# Tuning an antibody against a RelE/ParE family toxin

The target is a RelE/ParE family toxin from a type II toxin-antitoxin system in Bacteroidota, and the sequence here may be just one domain of it. The site spans helical surface, neighbouring strands and loops, including the N-terminus. The binder is an antibody Fv with a heavy chain (HC) and a light chain (LC).

Target sequence: MVYAITFRDKVIKSLMKINEPFYSAIKKQIYDLADNPRPQGYRKLKGRKGYRIRVGDYRVIYEIFDHVLLIEVVDLGHRKDIYD

Starting Fv: VH: QVQLQQSDAELVKPGASVKISCKASGYKISSISMHWAKQKPEQGLEWIGYIYAFDGFTKYNEKFKGKATLTADKSSSTAYMQLNSLTSEDSAVYFCKRGYHHHWGQGTTLTVSS VL: DIQMTQSPASLSVSVGETVTITCRASENIKNNLAWYQQKQGKSPQLLVYAADKLADGVPSRFSGSGSGTQYSLKINSLQSEDFGSYYCQHVSRKHQTFGGGTRLEIK

Backbone model:
Amino acid sequence: MVYAITFRDKVIKSLMKINEPFYSAIKKQIYDLADNPRPQGYRKLKGRKGYRIRVGDYRVIYEIFDHVLLIEVVDLGHRKDIYD
Amino acid sequence: QVQLQQSDAELVKPGASVKISCKASGYKISSISMHWAKQKPEQGLEWIGYIYAFDGFTKYNEKFKGKATLTADKSSSTAYMQLNSLTSEDSAVYFCKRGYHHHWGQGTTLTVSS
Amino acid sequence: DIQMTQSPASLSVSVGETVTITCRASENIKNNLAWYQQKQGKSPQLLVYAADKLADGVPSRFSGSGSGTQYSLKINSLQSEDFGSYYCQHVSRKHQTFGGGTRLEIK
């Protein structure tokens, strides 16, 4: 099944601050979720709703709504910055 | 409330170009794809392509590569479709639509006079 | 590219009848199919997505079914406001293809 992808504002703002080559790499992995929302290397988060994929030192946090075929990208950050 | 407002009908000469606009309100245009479709009178719908406004990422139906160019301006919340080298076969109603919830613009009628 | 064959092209029916419109895909589209209603002079409106999921606000007399290459839209107890054109659409990230449409006319 193919999923629609939507972005929260803070994700767009964070993404626009990331330089190449990571900017394009992160976008490609996010857009690829439309075809496969649970790709190799994904993890379900503990203690909160959502899933995580890694692109280099970055983590993309997203939620899957299978009943409406929607993915919401809810957070993006450098792995050192998302411990809190 | 989501609304997609398209530009007014166009009457143009063969060989010209036209740029059709689609202004989004009620949501942020950068958050999801914007699609475009063509409908000739008394005929079916054809998908043209889509764009993500925040980064300009596009995907086109092969039939429309070279015919249509999709752009977007985040600051004005407006998506655009330019159609080049117009012929009578391009006369149609053109729609924009949001990629989720399938909200559609009202349509823009293009008439290419021979 | 994926071809969508929609039938019938037109249909004359009376209020209260049950109507079935079909779409056939040239390959397995894995339920990535939507149905739209379009009234004359208006934009299309979503009825069904993911082959069988009813869009918000759509009356329950509409239903979608099917899998693989064969899909159907059913309208139970047709109402006067149901006349118009109907389209199926295959939706994928790489390709989107509409069926040829079905004009539903009052008999």

Every structure and outcome here is a computed prediction, and nothing has been measured in an assay. Numbering runs sequentially along each chain. Antibody residues carry an HC or LC prefix, and unprefixed residues belong to the toxin.

At the start, HC Tyr52 rests on Phe7 and Tyr31, while HC Phe54 lies against Phe7, Ile12, Leu15 and Met16. Salt bridges join HC Lys28 to Asp9, HC Asp55 to Lys27, and LC Arg93 to Asp32 and Asp35. Each design is built from, and compared with, the parent sequence, meaning the best one so far.

## Design 1: HC H101Y

HC H101Y is a predicted improvement on the parent sequence. In CDR-H3, HC His101 has no steady contact with the toxin. Tyrosine hydrogen-bonds to the Val2 backbone and packs against Leu69, although LC Arg93 loses its packing on Asp35. The longer reach of the hydroxyl-tipped ring probably helps, and the change is carried forward.

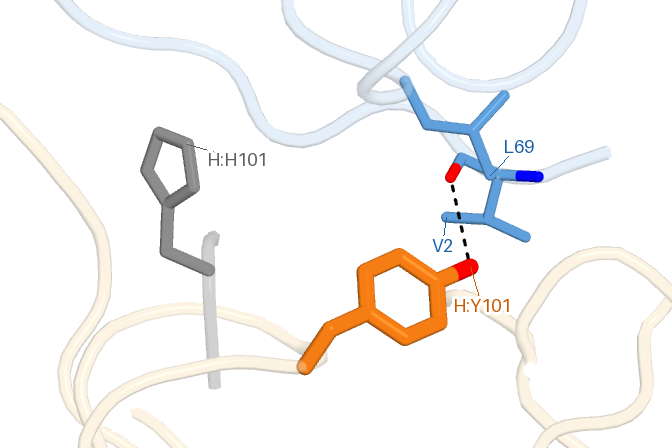
HC H101Y near Val2 and Leu69, with the old binder laid onto the new pose, the old side chain gray, the new one orange and toxin residues blue. Throughout, dashed lines are the polar contacts of just the one model drawn; the discussion ignores those that don't recur across predictions.

## Design 2: HC S30F

The HC S30F variant is predicted to bind less tightly than the parent sequence. HC Ser30, in CDR-H1, only grazes Ile12. Phenylalanine packs against it, but HC Asp55 loses a hydrogen bond to Tyr23. The added bulk may nudge the neighbouring loop out of place, and serine stays.

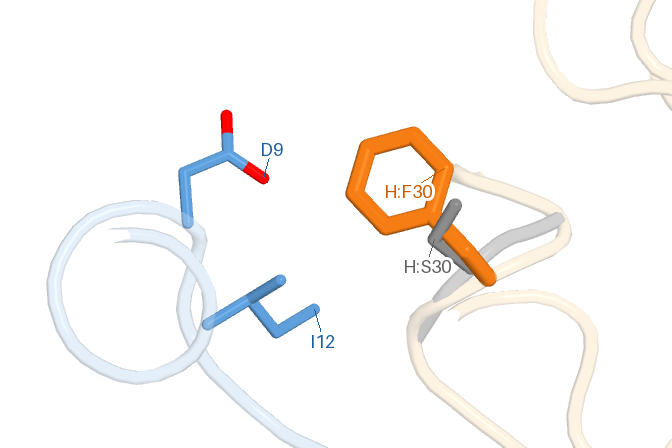
HC S30F beside Asp9 and Ile12.

## Design 3: HC Y52T and D55N

With HC Y52T and D55N together, predicted affinity falls. The parent sequence uses these CDR-H2 positions to pack on Phe7 and Tyr31, hydrogen-bond to Tyr23 and pair with Lys27. The variant yields no reliable pose, so its contacts are unknown. Losing either the ring or the charge could be responsible, and neither change is kept.

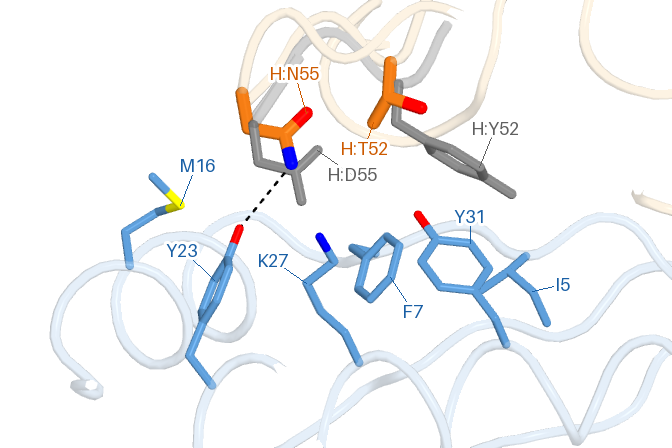
HC Y52T and D55N with Ile5, Phe7, Met16, Tyr23, Lys27 and Tyr31.

## Design 4: HC F57D

HC F57D likely makes a tighter binder than the parent sequence. HC Phe57, in CDR-H2, has no steady partner, whereas aspartate forms a salt bridge with Lys27. That lysine now meets carboxylates from both HC Asp55 and HC Asp57, which apparently outweighs the lost hydrogen bond between HC Tyr101 and Val2. The change is kept.

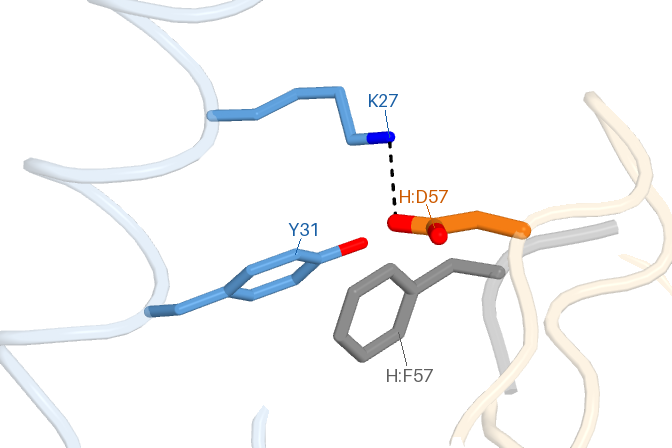
HC F57D near Lys27 and Tyr31.

## Design 5: HC S30R

The binder bearing HC S30R underperforms the parent sequence in the prediction. Where serine only brushes Ile12, arginine packs on it and forms a salt bridge with Asp9. HC Tyr101 also regains its bond to Val2. These gains do not explain the result, though both large residues tried here fare worse than serine, which stays.

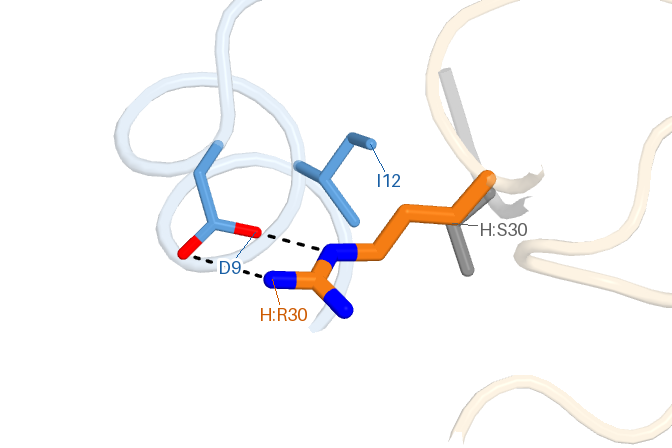
HC S30R beside Asp9 and Ile12.

## Design 6: HC D55E

After HC D55E, the modelled interface is plausibly less stable. Aspartate packs on Met16 and Tyr23, hydrogen-bonds to Tyr23 and pairs with Lys27. Glutamate only skims Tyr23, Lys27 and Tyr31. Meanwhile, HC Tyr101 gains a hydrogen bond to the Val2 backbone and LC Asn32 loses one. The charge is the same, so the extra methylene probably misplaces the carboxylate. Aspartate stays.

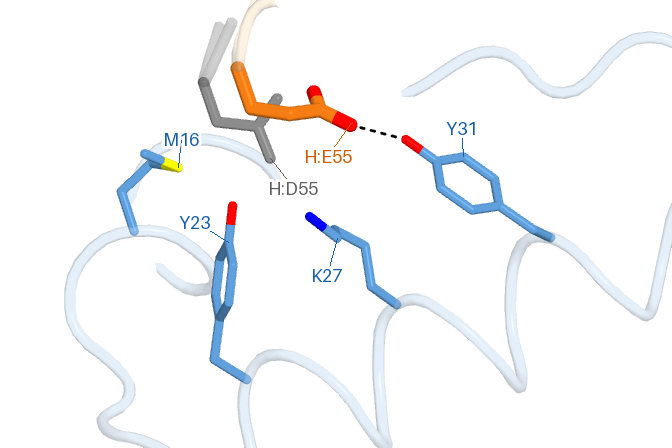
HC D55E among Met16, Tyr23, Lys27 and Tyr31.

## Design 7: HC Y101G and LC N32M

HC Y101G with LC N32M is a large predicted regression from the parent sequence. HC Tyr101 touches Val2 only lightly, and glycine has no steady contact. In CDR-L1, methionine keeps the packing of LC Asn32 on Met1 and Val2, but cannot supply its side-chain hydrogen bond to the Val2 backbone. HC Asp57 gains a hydrogen bond to Tyr31. A floppier CDR-H3, the missing amide or both may be at fault, and the pair is dropped.

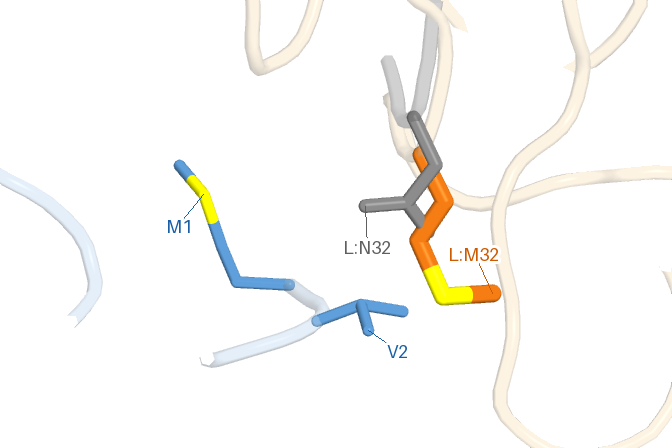
LC N32M beside Met1 and Val2.

## Design 8: LC A50M

The LC A50M variant is expected to bind more weakly than the parent sequence. Alanine and methionine both pack on Met1 from CDR-L2, so the longer side chain finds no new partner. LC Asn32 loses its bond to the Val2 backbone while HC Tyr101 gains one. Extra bulk may disturb how the toxin's N-terminus sits, and alanine stays.

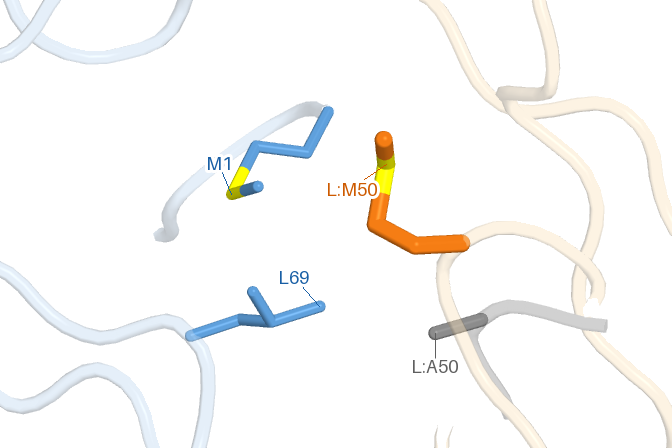
LC A50M near Met1 and Leu69.

## Design 9: HC Y52W

With HC Y52W, affinity is predicted to rise. Tryptophan keeps the tyrosine's packing on Phe7 and Tyr31, extends it to Ile5 and adds a hydrogen bond to Tyr31. The broad indole, with its NH donor, seems well matched to a greasy patch that also offers a hydroxyl. This change joins the parent sequence.

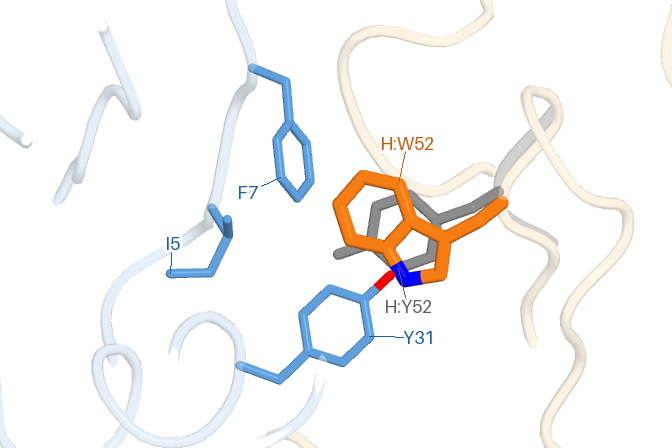
HC Y52W against Ile5, Phe7 and Tyr31.

## Design 10: HC D57F and LC R93K

HC D57F and LC R93K together likely make a looser binder than the parent sequence. Phenylalanine gives up the salt bridge with Lys27 and hardly touches it. In CDR-L3, lysine retains the arginine's salt bridges with Asp32 and Asp35 and its packing on Ala34 and Asp35, but not on Tyr31. LC Asn32 gains a hydrogen bond to the Met1 backbone. Design 4 makes the lost aspartate the likelier cause, and the pair is dropped.

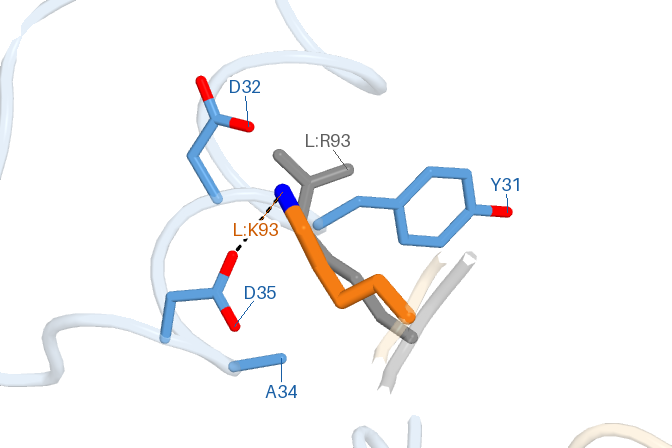
LC R93K near Tyr31, Asp32, Ala34 and Asp35.

## Design 11: LC K53R and R93K

The binder bearing LC K53R and R93K is computed to outperform the parent sequence. LC Lys53, in CDR-L2, has no steady contact, while arginine reaches the Asp66 backbone with a hydrogen bond. LC Lys93 again holds the salt bridges and lets go of Tyr31. The new bond is a plausible source of the gain, but neither change is tested alone. Both are carried forward.

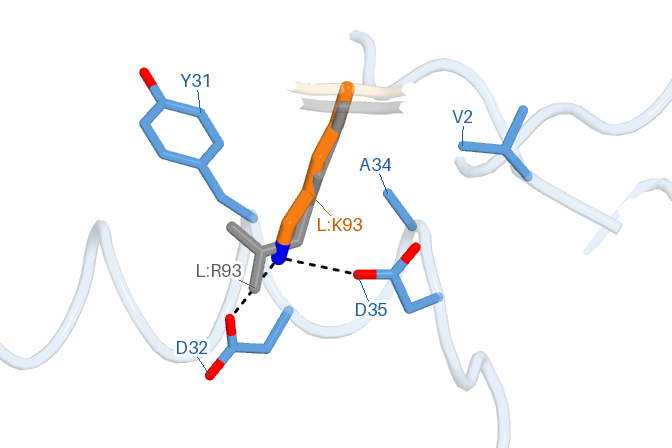
LC R93K with Val2, Tyr31, Asp32, Ala34 and Asp35.

## Design 12: HC S30M and W52F

After HC S30M and W52F, the modelled interface is plausibly much less stable. Methionine only brushes Asp9 and Ile12, adding little over serine. Phenylalanine still packs on Phe7 and Tyr31 but loses the tryptophan's reach to Ile5 and its hydrogen bond. Elsewhere, HC Lys28 packs and pairs with Asp9, and LC Tyr49 packs on Leu69. Earlier designs cast suspicion on both changes, and neither is kept.

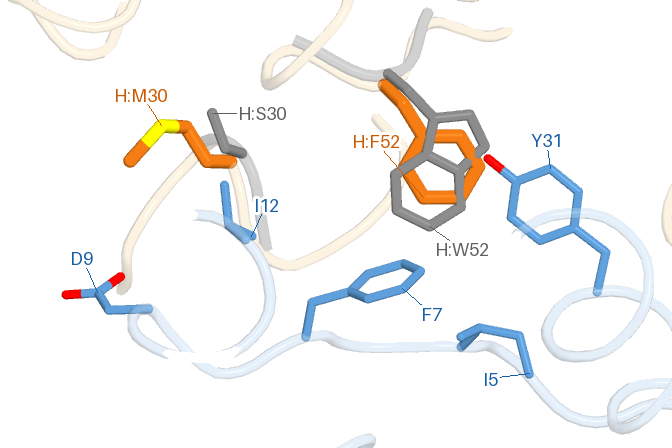
HC S30M and W52F with Ile5, Phe7, Asp9, Ile12 and Tyr31.

## Design 13: LC A50V

LC A50V is a large predicted step down from the parent sequence. Valine keeps the alanine's contact with Met1 and adds Leu69, but LC Asn31 loses its packing on Met1. As with methionine, a larger side chain here costs a CDR-L1 contact with the toxin's N-terminus, which suggests there is little spare room. Alanine stays.

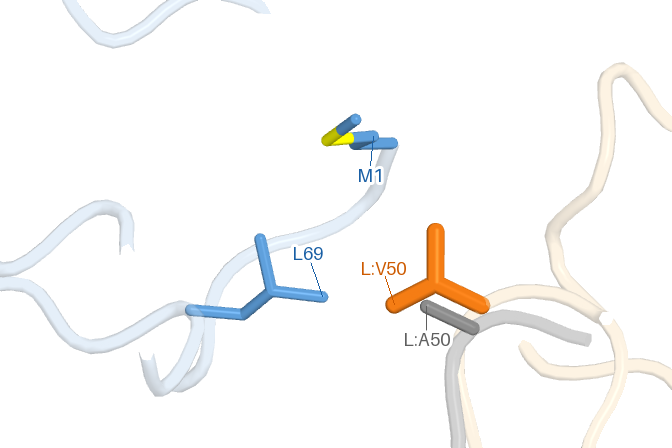
LC A50V near Met1 and Leu69.

## Design 14: LC N32P

The LC N32P variant is predicted to bind less tightly than the parent sequence. Proline packs on Met1 and Val2 as asparagine does, but has no donor for the Val2 backbone. HC Tyr101 picks up a bond there and packs on Leu69, while HC Ser31 gains a backbone hydrogen bond to Thr6 and HC Ile32 loses its packing on that residue. Both replacements tried for LC Asn32 lose its hydrogen bond, so the amide probably matters. Asparagine stays.

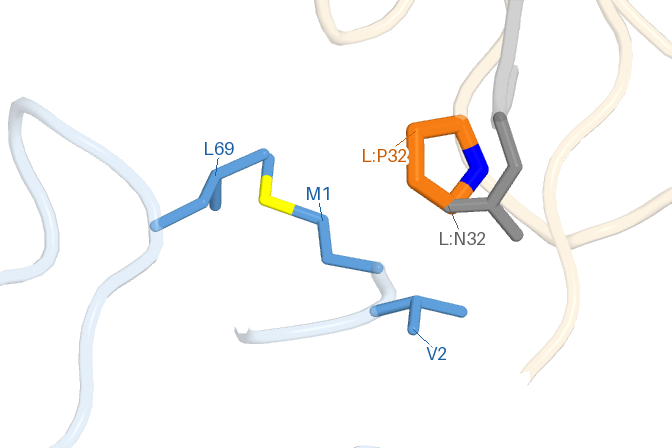
LC N32P with Met1, Val2 and Leu69.

## Design 15: LC Y49E

With LC Y49E, predicted affinity drops sharply. The framework residue LC Tyr49 hydrogen-bonds to the His67 backbone, whereas glutamate only grazes His67, Val68 and Leu69. LC Asn31 also loses its packing on Met1, while HC Lys28 pairs with Asp9 and LC Asn32 bonds to the Met1 backbone. A shorter, charged side chain probably suits this partly hydrophobic spot poorly, and tyrosine stays.

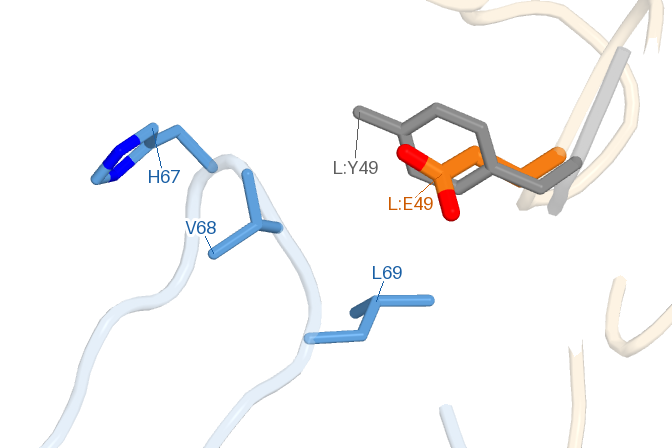
LC Y49E beside His67, Val68 and Leu69.

## The resulting antibody

Design 11 is the best overall, carrying HC Y52W, F57D and H101Y with LC K53R and R93K. It is predicted to be far better than the starting Fv, and its interface is modelled with confidence.

Final Fv: VH: QVQLQQSDAELVKPGASVKISCKASGYKISSISMHWAKQKPEQGLEWIGYIWAFDGDTKYNEKFKGKATLTADKSSSTAYMQLNSLTSEDSAVYFCKRGYYHHWGQGTTLTVSS VL: DIQMTQSPASLSVSVGETVTITCRASENIKNNLAWYQQKQGKSPQLLVYAADRLADGVPSRFSGSGSGTQYSLKINSLQSEDFGSYYCQHVSKKHQTFGGGTRLEIK

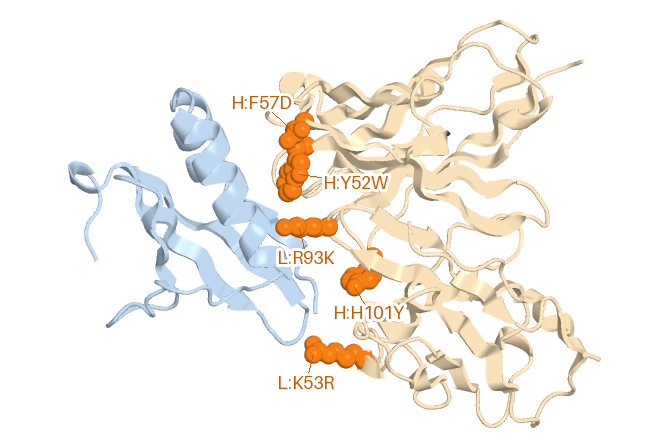
The whole final complex, with the toxin pale blue, the antibody pale orange and side chains that differ from the start as orange spheres.

## What this toxin wants from a binder

The predictions favor an aromatic core in CDR-H2: tryptophan at HC 52 over Ile5, Phe7 and Tyr31, alongside HC Phe54, which covers Phe7, Ile12, Leu15 and Met16 and is never varied. Next to that core, they favor aspartates at HC 55 and 57 for Lys27. Either arginine or lysine at LC 93 can pair with Asp32 and Asp35.

Elsewhere, the favored designs grip the toxin's backbone, with LC Asn32 at Val2, LC Tyr49 at His67 and LC Arg53 at Asp66. HC Tyr100 packs on Val2 and Ala4. Tyrosine is also preferred at HC 101, although its own contacts come and go.

The predictions argue against bulk at HC 30 and LC 50, glutamate at HC 55 or LC 49, and giving up the amide at LC 32. Several weaker designs gain contacts, so judge each new one by what the rest of the interface loses.